Designing an antibody against a translation initiation factor IF-2 domain-containing protein

The target is a translation initiation factor IF-2 domain-containing protein from Tetrapoda, possibly just one domain of it: MGDISETDISLAETFNGVVFGFSVKANESIKRLAAKKGIKIKLHNVIYKLIEDLKEELNSRLPPAMVENTIGEASVLDIFSVTVGKTKIPVAGCRVQKGLLDKKMKFKLIRNGDVIWKGYLSSLKHHKDDVQVIKMGMDCGLSLDKNIEFNIGDEIICYEEKEVQQTTSWDPGF

The starting antibody Fv, numbered sequentially along each chain, is: VH: EVQLVESGGGLVKPGGSLKLSCAASGFTIRTYETSWVRQSPEKRLEWVATISMGGGDTYYPDSVKGRFTISRDNAKNTLYLQMSSLRSDDTAIYYCTRESEDSHALEYWGQGTILTVSS VL: DIVVTQSPKFMSTSAGDRVSITCKARQDFNGTFNWYQQKPGQSPKLLIYRASNRHTGVPDRFTGSGSGTDFTLTISSVQSEDVADYFCQQHFLDILTFGAGTKLELK

This is the structural model for those sequences.
């Protein structure tokens, strides 16, 4: 229940912590010491503000989570192969069922509910022309960055990954 | 916290056989493509085997095809390389590697295990 | 056959210099190109994936560039900790092909 001391700053420095004070003070020498060491001091006289500030600090220390955001979906309707040098490349004839396929985005192949491949397209074509984007309702030919044989009925999902900030559900019960 | 730890290297005479192991931790081996890559005494890197995400497909370069077999035990989270008909030019450090989920770059490498094939 | 030609084989430079290492693929398979660093006594580490994307923790001084058949790793200001062997790698379908490597030393 004392004002913030040099010992409090040293302890925070040791554990990379933040000093919270409720109805206490930090004199100018303590503030300068904390600033020199890169230690935050957060003082409050209203308990609800302390709780809000503490929750924000806890949330900022959580690692970000990654989620997939679907951009488009296509169905494999036909199967081809092309030979490049000595290598036979599988090609899927697809129809975009939802959204769009953008060659710069990430893709996954779904078979019977299972993800059997993730990666990038090696090629995306419409009527033999290389294209960047294929929209809903259009046909395309595509190949993958791995040698995966297609089945008719396979699903091609175009997606991106986004970071989202995680939050705590801590409740102090005051 | 992804770790790959190879073991089973040693000294073998030409024509011999050896099985390498790679214990994986920090991830589930069946959800990634994993590979063996070797490094010769001249520091040349050479890919030698890959096993697909589901484990149904295996791939090898011509240099080892028919002599090396990649496999894994999903319950033990362990990758294997069975080598037979060993030659002196198979002498190398053998690395266990894991591809990134979607870029297929070799994102994680073990410390390697040494195979020496000599009379 | 997939062939990747890496040059130079050896490079001696001064700290702070800008250096470039090149890899040439024999054909444009529209595959991925990756770069690896191997410091003395260590395993290789991923530097650059898909030609130009830095792997997590790789300093900004490492830049990958190129497309088609010609790919370049550039170190904008060489540091002492950059003394290593550098390898490019083409990934095309199920085939992984490494360049012969470039040894970077400081004078």
């Amino acid at each position: 229940m004392g004002d913030i001391s040099e010992t409090d700053i040293s302890l925070a420095e040791t554990f990379n912590g933040v000093v919270f004070g409720f109805s206490v003070k930090a004199n100018e020498s303590i503030k300068r010491l904390a600033a020199k060491k890169g230690i935050k001091i957060k003082l409050h006289n209203v308990i609800y503000k302390l709780i809000e500030d503490l929750k924000e600090e806890l949330n900022s220390r959580l690692p970000p989570a990654m989620v997939e955001n679907t951009i488009g979906e296509a169905s494999v309707l036909d199967i081809f192969s092309v030979t490049v040098g000595k290598t036979k490349i599988p090609v899927a004839g697809c129809r975009v069922q939802k959204g769009l396929l953008d060659k710069k985005m990430k893709f996954k192949l779904i078979r019977n509910g299972d993800v059997i491949w993730k990666g990038y397209l090696s090629s995306l074509k419409h009527h033999k022309d290389d294209v960047q984007v294929i929209k809903m309702g259009m046909d395309c030919g595509l190949s993958l960055d791995k040698n995966i044989e297609f089945n008719i009925g396979d699903e091609i999902i175009c997606y991106e990954e986004k970071e989202v900030q995680q939050t705590t559900s801590w409740d102090p019960g005051f | 916290e992804v770790q790959l730890v190879e073991s089973g290297g040693g000294l073998v005479k030409p024509g011999g056989s050896l099985k390498l192991s790679c214990a994986a931790s920090g991830f589930t081996i069946r959800t990634y493509e994993t590979s063996w890559v070797r490094q010769s005494p001249e520091k040349r890197l050479e890919w030698v085997a890959t096993i697909s995400m589901g484990g149904g497909d295996t791939y090898y370069p011509d240099s080892v095809k028919g002599r090396f077999t990649i496999s894994r035990d999903n319950a033990k989270n362990t990758l294997y390389l069975q080598m037979s008909s060993l030659r002196s030019d198979d002498t190398a450090i053998y690395y266990c590697t894991r591809e990134s989920e979607d870029s297929h770059a070799l994102e994680y490498w073990g410390q390697g295990t040494i195979l020496t094939v000599s009379s | 056959d997939i062939v990747v030609t890496q040059s130079p084989k050896f490079m001696s430079t001064s700290a702070g210099d800008r250096v470039s290492i090149t890899c040439k693929a024999r054909q444009d398979f529209n595959g991925t190109f990756n770069w690896y660093q191997q410091k003395p006594g260590q395993s290789p580490k991923l530097l650059i994936y898909r030609a130009s994307n830095r792997h997590t923790g790789v300093p900004d001084r490492f830049t990958g560039s190129g497309s088609g058949t010609d790919f370049t790793l550039t170190i904008s200001s060489v540091q002492s900790e950059d003394v290593a062997d550098y390898f490019c790698q083409q990934h095309f379908l199920d085939i992984l092909t490494f360049g012969a490597g470039t040894k970077l030393e400081l004078k």

All structures and outcomes here are computed predictions, and none has been tested in the laboratory.

Step 1. What happens when the starting design receives heavy-chain M53R in CDR-H2 and light-chain D94L in CDR-L3?

Result: The pair is computed to be strongly unfavorable, and the start remains the running best. Originally, heavy-chain M53 grazes target V115 and I116, while light-chain D94 rests against target N147 and hydrogen bonds to its backbone. The variant has no reliable binding pose, so the cause can only be inferred: arginine brings charge to a hydrophobic patch, and a leucine side chain cannot hydrogen bond.

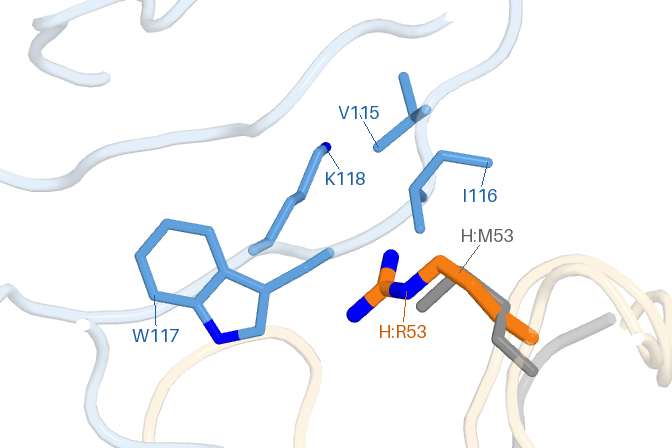
Heavy-chain M53R is shown near target V115, I116, W117 and K118, with the old side chain gray, the new one orange and target residues blue. Only one of the repeated predictions is pictured each time, with dashes for its possible hydrogen bonds; a bond that most other predictions lack is treated as absent in the text.

Step 2. How do heavy-chain E101L and S103R, both in CDR-H3, fare alongside light-chain H91N?

Result: They are predicted to weaken binding and are dropped. In the running best, heavy-chain E101 forms a salt bridge with target K118, light-chain H91 hydrogen bonds to target K146, and heavy-chain S103 has no lasting contact. The variant cannot be placed with confidence. Removing an acid and adding a base plausibly suits this lysine-rich surface poorly, though no edit is tested alone.

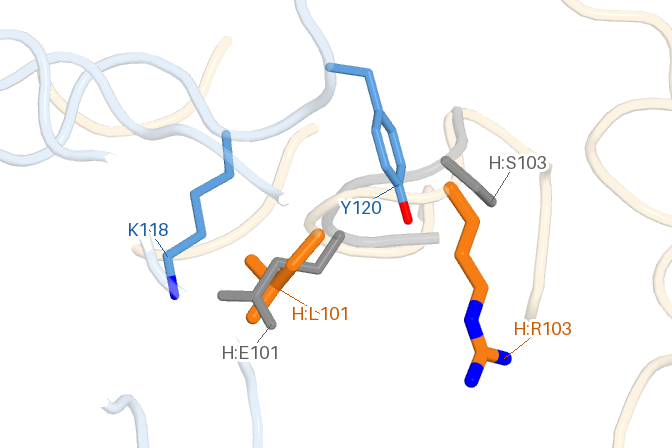
Heavy-chain E101L and S103R are shown with target K118 and Y120.

Step 3. What is the effect of heavy-chain H104W with light-chain D94Y?

Result: The calculation strongly disfavors them, leaving the running best unchanged. Heavy-chain H104 sits against target D145 and K146, hydrogen bonding to D145 and the backbone of target K118, while light-chain D94 holds target N147. No dependable pose emerges after the edits. One or both larger rings may be too bulky for these close polar contacts.

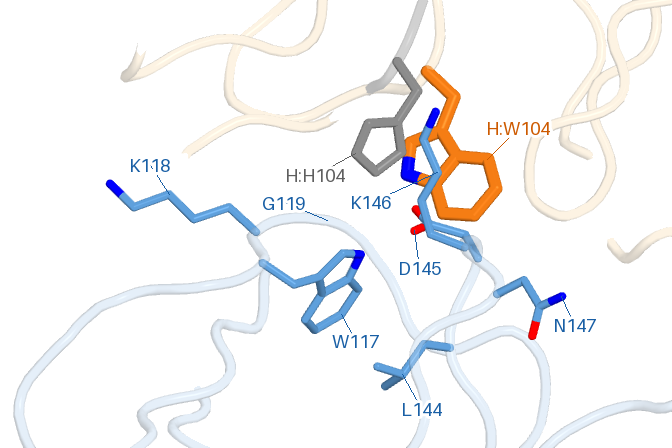
Heavy-chain H104W, laid onto the earlier design's pose, is shown with target K118, D145 and K146.

Step 4. How does the design respond to light-chain L93F and D94N, neighbors in CDR-L3?

Result: This pair is predicted to strengthen binding, and both edits enter the running best. Light-chain L93 packs against target K146 and N147 and shares a backbone hydrogen bond with target D145. Phenylalanine gives up that bond but lies across all of these residues and reaches target I89. Light-chain N94 packs less against N147, yet keeps the hydrogen bond to its backbone. Broader hydrophobic contact may help, as may removing a charge from beside the backbone, but the pair shares the credit.

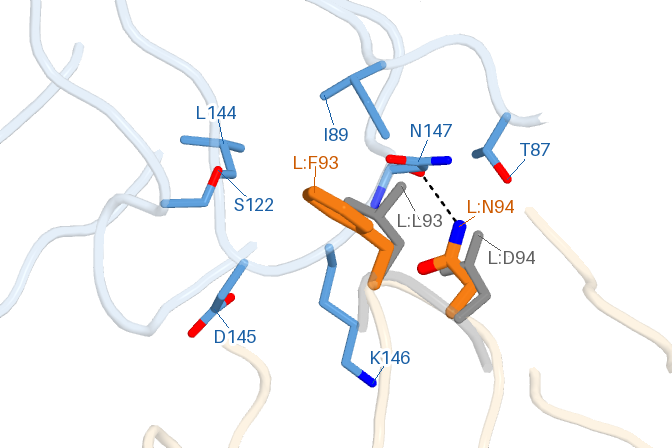
Light-chain L93F and D94N are shown with target I89, D145, K146 and N147.

Step 5. What follows from heavy-chain E99M and light-chain F93Y?

Result: Predicted binding is about the same, and neither edit is kept. Heavy-chain E99 forms a salt bridge with target K146, which methionine only brushes. Light-chain Y93 covers much the same surface as phenylalanine, trading target D145 for S122. Unless the edits offset each other, this salt bridge seems dispensable, perhaps because heavy-chain E33 also pairs with K146.

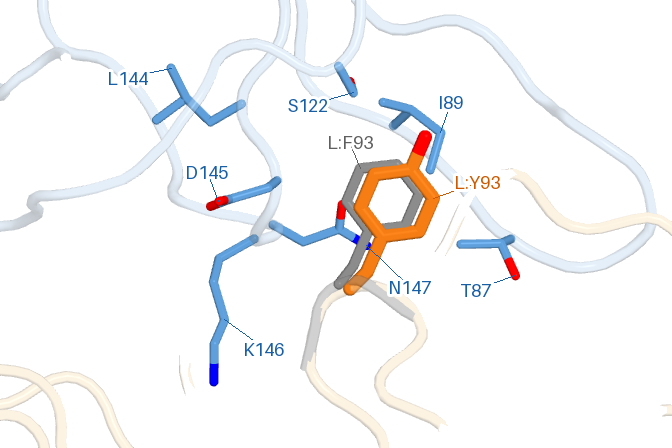
Light-chain F93Y is shown with target I89, S122, D145, K146 and N147.

Step 6. What does serine do in the pair heavy-chain H104S and light-chain N94S?

Result: The change is computed to be roughly neutral, so the running best stands. Heavy-chain S104 loses the histidine's hydrogen bonds and only skims target D145 and K146. Light-chain S94 preserves the bond to the target N147 backbone. Nearby, heavy-chain E33 settles against K146 and heavy-chain Y59 against N147, while light-chain F93 loses N147. These shifts may compensate, and they suggest that the histidine's bonds are not essential.

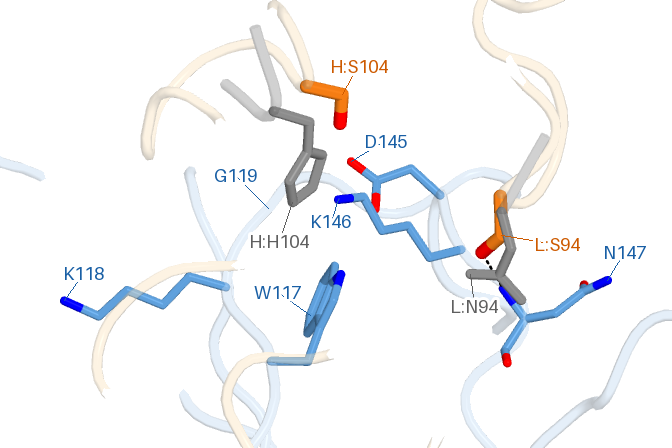
Heavy-chain H104S and light-chain N94S are shown with target K118, D145, K146 and N147.

Step 7. How do heavy-chain G54A and G55V in CDR-H2 compare with the running best?

Result: They are computed to be strongly favorable, and both are carried forward. Neither glycine has a steady contact with the target, whereas alanine and valine both pack against target I116. Heavy-chain E33 also gains packing against target K146. The likely explanation is that small nonpolar side chains cover a hydrophobic surface that glycine leaves exposed. Replacing glycines may also make the loop less flexible.

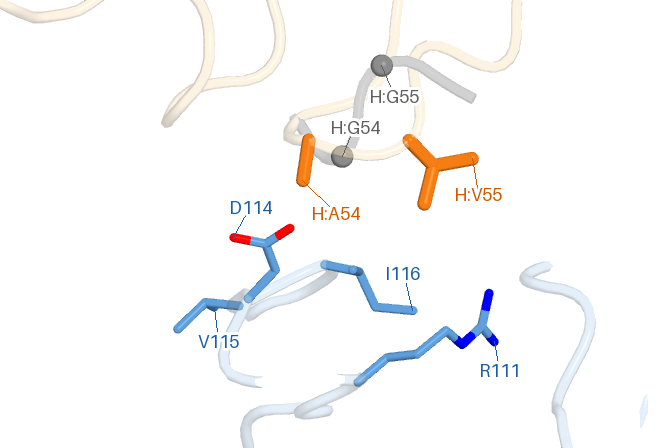
Heavy-chain G54A and G55V are shown with target R111, D114, V115 and I116.

Step 8. What comes of heavy-chain E33K and light-chain F29Y, each in its chain's first CDR?

Result: A large loss of binding is predicted, and the edits are discarded. Heavy-chain E33 packs against target K146 and forms a salt bridge with it, while light-chain F29 has no stable contact at this stage. The variant's pose is uncertain. Repulsion between the new lysine and K146 is the natural suspect, although the tyrosine may contribute.

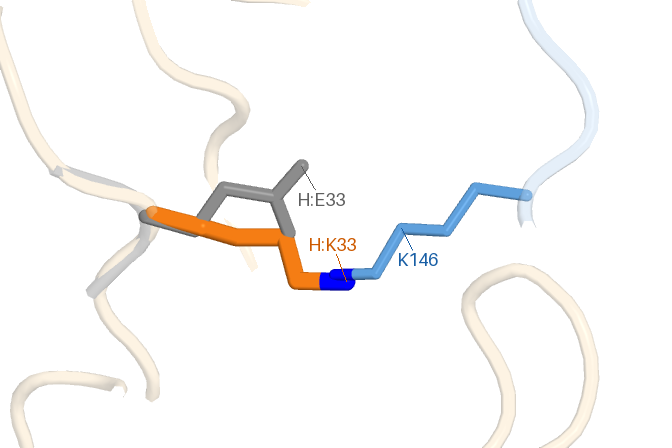
Heavy-chain E33K, laid onto the earlier design's pose, is shown with target K146.

Step 9. How does CDR-H2 respond to heavy-chain M53W and Y59N?

Result: This combination is heavily disfavored by the calculation and is not kept. Heavy-chain M53 now packs against target V115, I116 and W117, but tryptophan retains only V115. Heavy-chain N59 loses the tyrosine's light touch on target N147 and I148. The losses spread: heavy-chain V55 leaves I116, heavy-chain E33 stops packing against target K146, and heavy-chain R30 loses its salt bridge with target D114. The rigid ring may fit less well than flexible methionine, displacing its neighbors.

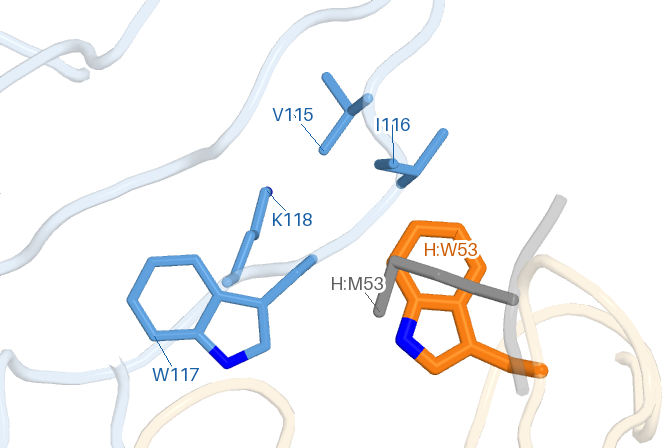
Heavy-chain M53W is shown with target V115, I116, W117 and K118.

Step 10. What happens with light-chain R50P, F93S and N94R?

Result: Together they are predicted to weaken binding greatly, and the running best is retained. Beforehand, light-chain R50 lies against target Y120, light-chain F93 spans target I89 and D145 to N147, and light-chain N94 bonds to the N147 backbone. Afterward there is no trustworthy pose. Proline could distort CDR-L2, serine offers little packing surface, and arginine adds bulk and charge near target K146. Any of these could be responsible.

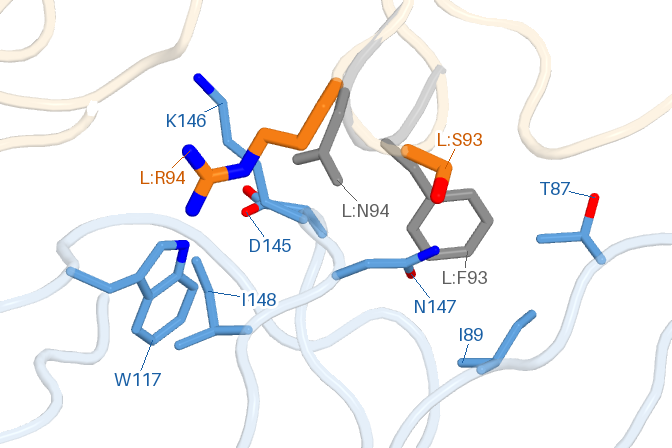
Light-chain F93S and N94R, laid onto the earlier design's pose, are shown with target I89, D145, K146 and N147.

Step 11. What does the calculation make of heavy-chain H104M with light-chain N30Q?

Result: The pair is computed to be unfavorable and is set aside. Heavy-chain M104 keeps packing against target D145 but loses target K146 and the histidine's hydrogen bonds. Light-chain Q30 loses a faint contact with target S122, and heavy-chain D102 stops packing against target K118. Serine gave up the same bonds in step 6 at no net cost, so their loss is an incomplete explanation. A longer nonpolar side chain may suit this polar spot poorly, or the glutamine may be responsible.

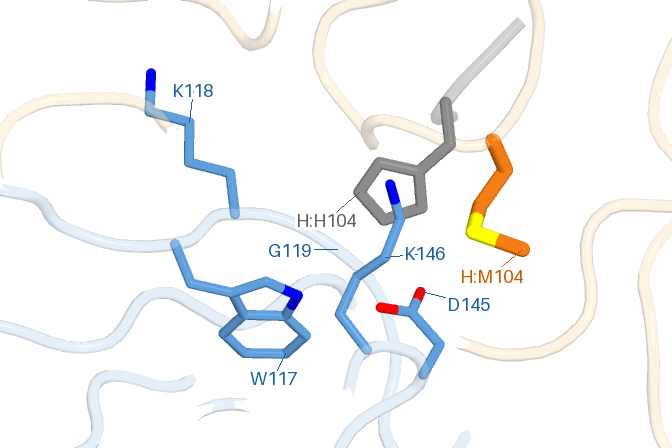
Heavy-chain H104M is shown with target K118, D145 and K146.

Step 12. Where do heavy-chain R30H and light-chain F93M leave the design?

Result: The calculation finds little difference, and the running best stays. Heavy-chain H30 loses the arginine's salt bridge with target D114. Light-chain M93 covers the same target residues as phenylalanine, and light-chain F92 gains contact with target T87. This suggests that the salt bridge is not critical and that light-chain position 93 does not require an aromatic ring.

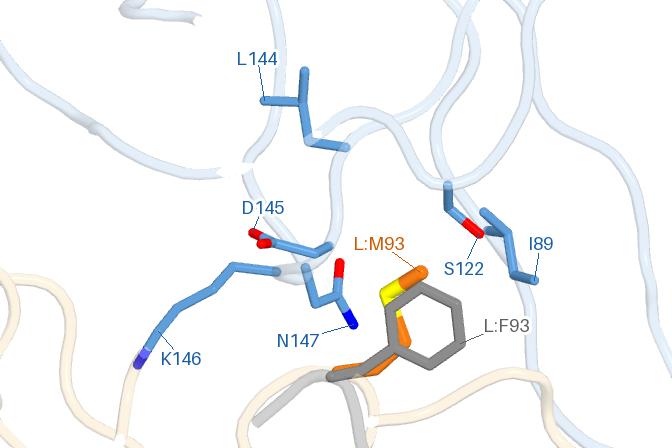
Light-chain F93M is shown with target I89, D145, K146 and N147.

Step 13. What is the effect of heavy-chain E33D and D102S with light-chain F33L?

Result: The calculation favors this set, which becomes the running best. Heavy-chain D33 keeps the salt bridge with target K146, though with less packing. Heavy-chain S102 still rests against target K106, giving up the aspartate's salt bridge there and its packing against target K118, but also removing a negative charge close to target E161. Light-chain residue 33 has no steady target contact in either form. Elsewhere, light-chain F29 and F93 gain target S122, F93 loses target D145, and light-chain N94 packs against target N147. Reduced repulsion and a resettled light chain are plausible causes, but no edit can be singled out.

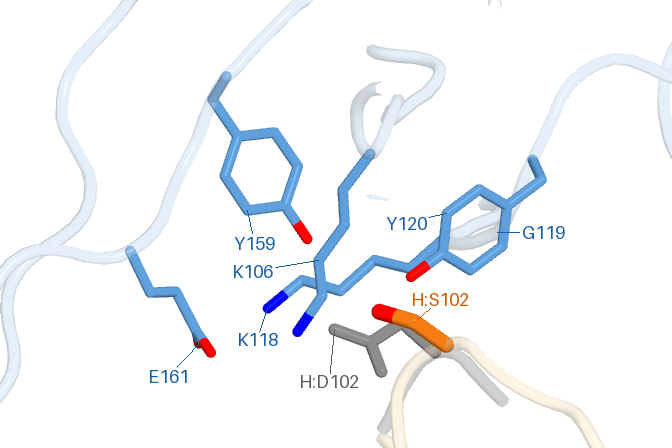
Heavy-chain D102S is shown with target K106, K118 and E161.

Step 14. How do heavy-chain S102A and light-chain F29W fare?

Result: Binding is predicted to be essentially unchanged, and neither edit is adopted. Heavy-chain A102 packs against target K106 just as serine does, so the hydroxyl seems unnecessary. Light-chain W29 loses the phenylalanine's contacts with target S122 and D145, while light-chain H91 slips from target K146 and light-chain F93 from S122. The contacts do not explain why these losses cost so little.

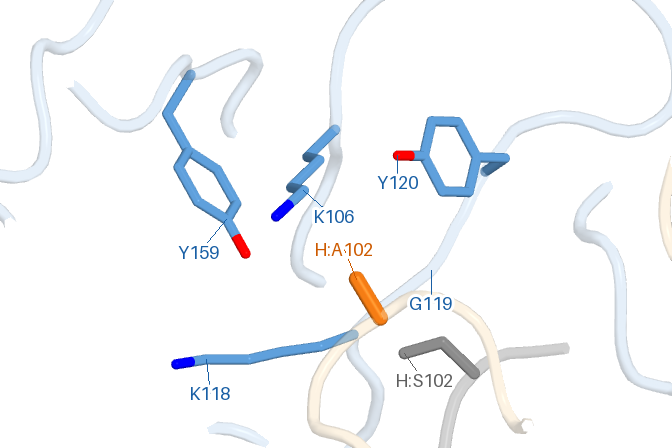
Heavy-chain S102A is shown with target K106, K118 and Y120.

The overall best is the design from step 13, which has a confident modelled interface and is predicted to bind far better than the start. It carries heavy-chain E33D, G54A, G55V and D102S, and light-chain F33L, L93F and D94N.

Its sequence is: VH: EVQLVESGGGLVKPGGSLKLSCAASGFTIRTYDTSWVRQSPEKRLEWVATISMAVGDTYYPDSVKGRFTISRDNAKNTLYLQMSSLRSDDTAIYYCTRESESSHALEYWGQGTILTVSS VL: DIVVTQSPKFMSTSAGDRVSITCKARQDFNGTLNWYQQKPGQSPKLLIYRASNRHTGVPDRFTGSGSGTDFTLTISSVQSEDVADYFCQQHFFNILTFGAGTKLELK

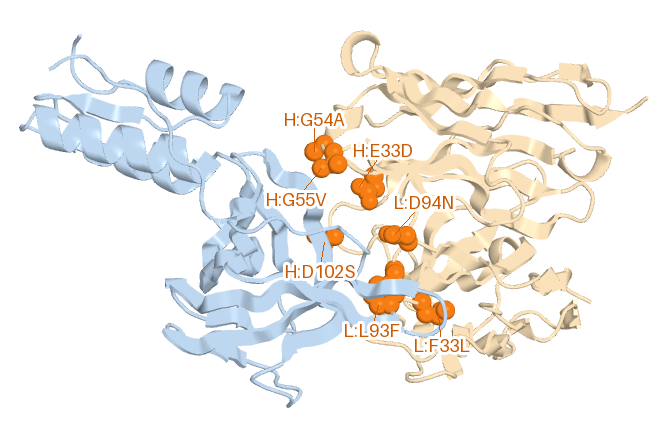
The whole final complex is shown with the target pale blue, the binder pale orange and side chains that differ from the start as orange spheres.

What does this target want from a binder? The predictions favor hydrophobic cover for target V115, I116 and W117, with methionine at heavy-chain 53 and small nonpolar residues at 54 and 55. They favor acids facing the target's lysines, at heavy-chain 33 for K146 and heavy-chain 101 for K118, but a small neutral residue at heavy-chain 102, near target E161. Light-chain 93 suits a large, mostly nonpolar side chain, such as phenylalanine, tyrosine or methionine, reaching from target I89 to N147. Light-chain 94 suits a compact hydrogen bonder, such as asparagine or serine, for the N147 backbone, and heavy-chain 104 accepts histidine or serine.

The predictions disfavor designs that add positive charge near target K118 or K146, put arginine or tryptophan at heavy-chain 53, place tryptophan or methionine at heavy-chain 104, or put leucine, tyrosine or arginine at light-chain 94. Because every step combines edits, these preferences for individual positions remain inferences.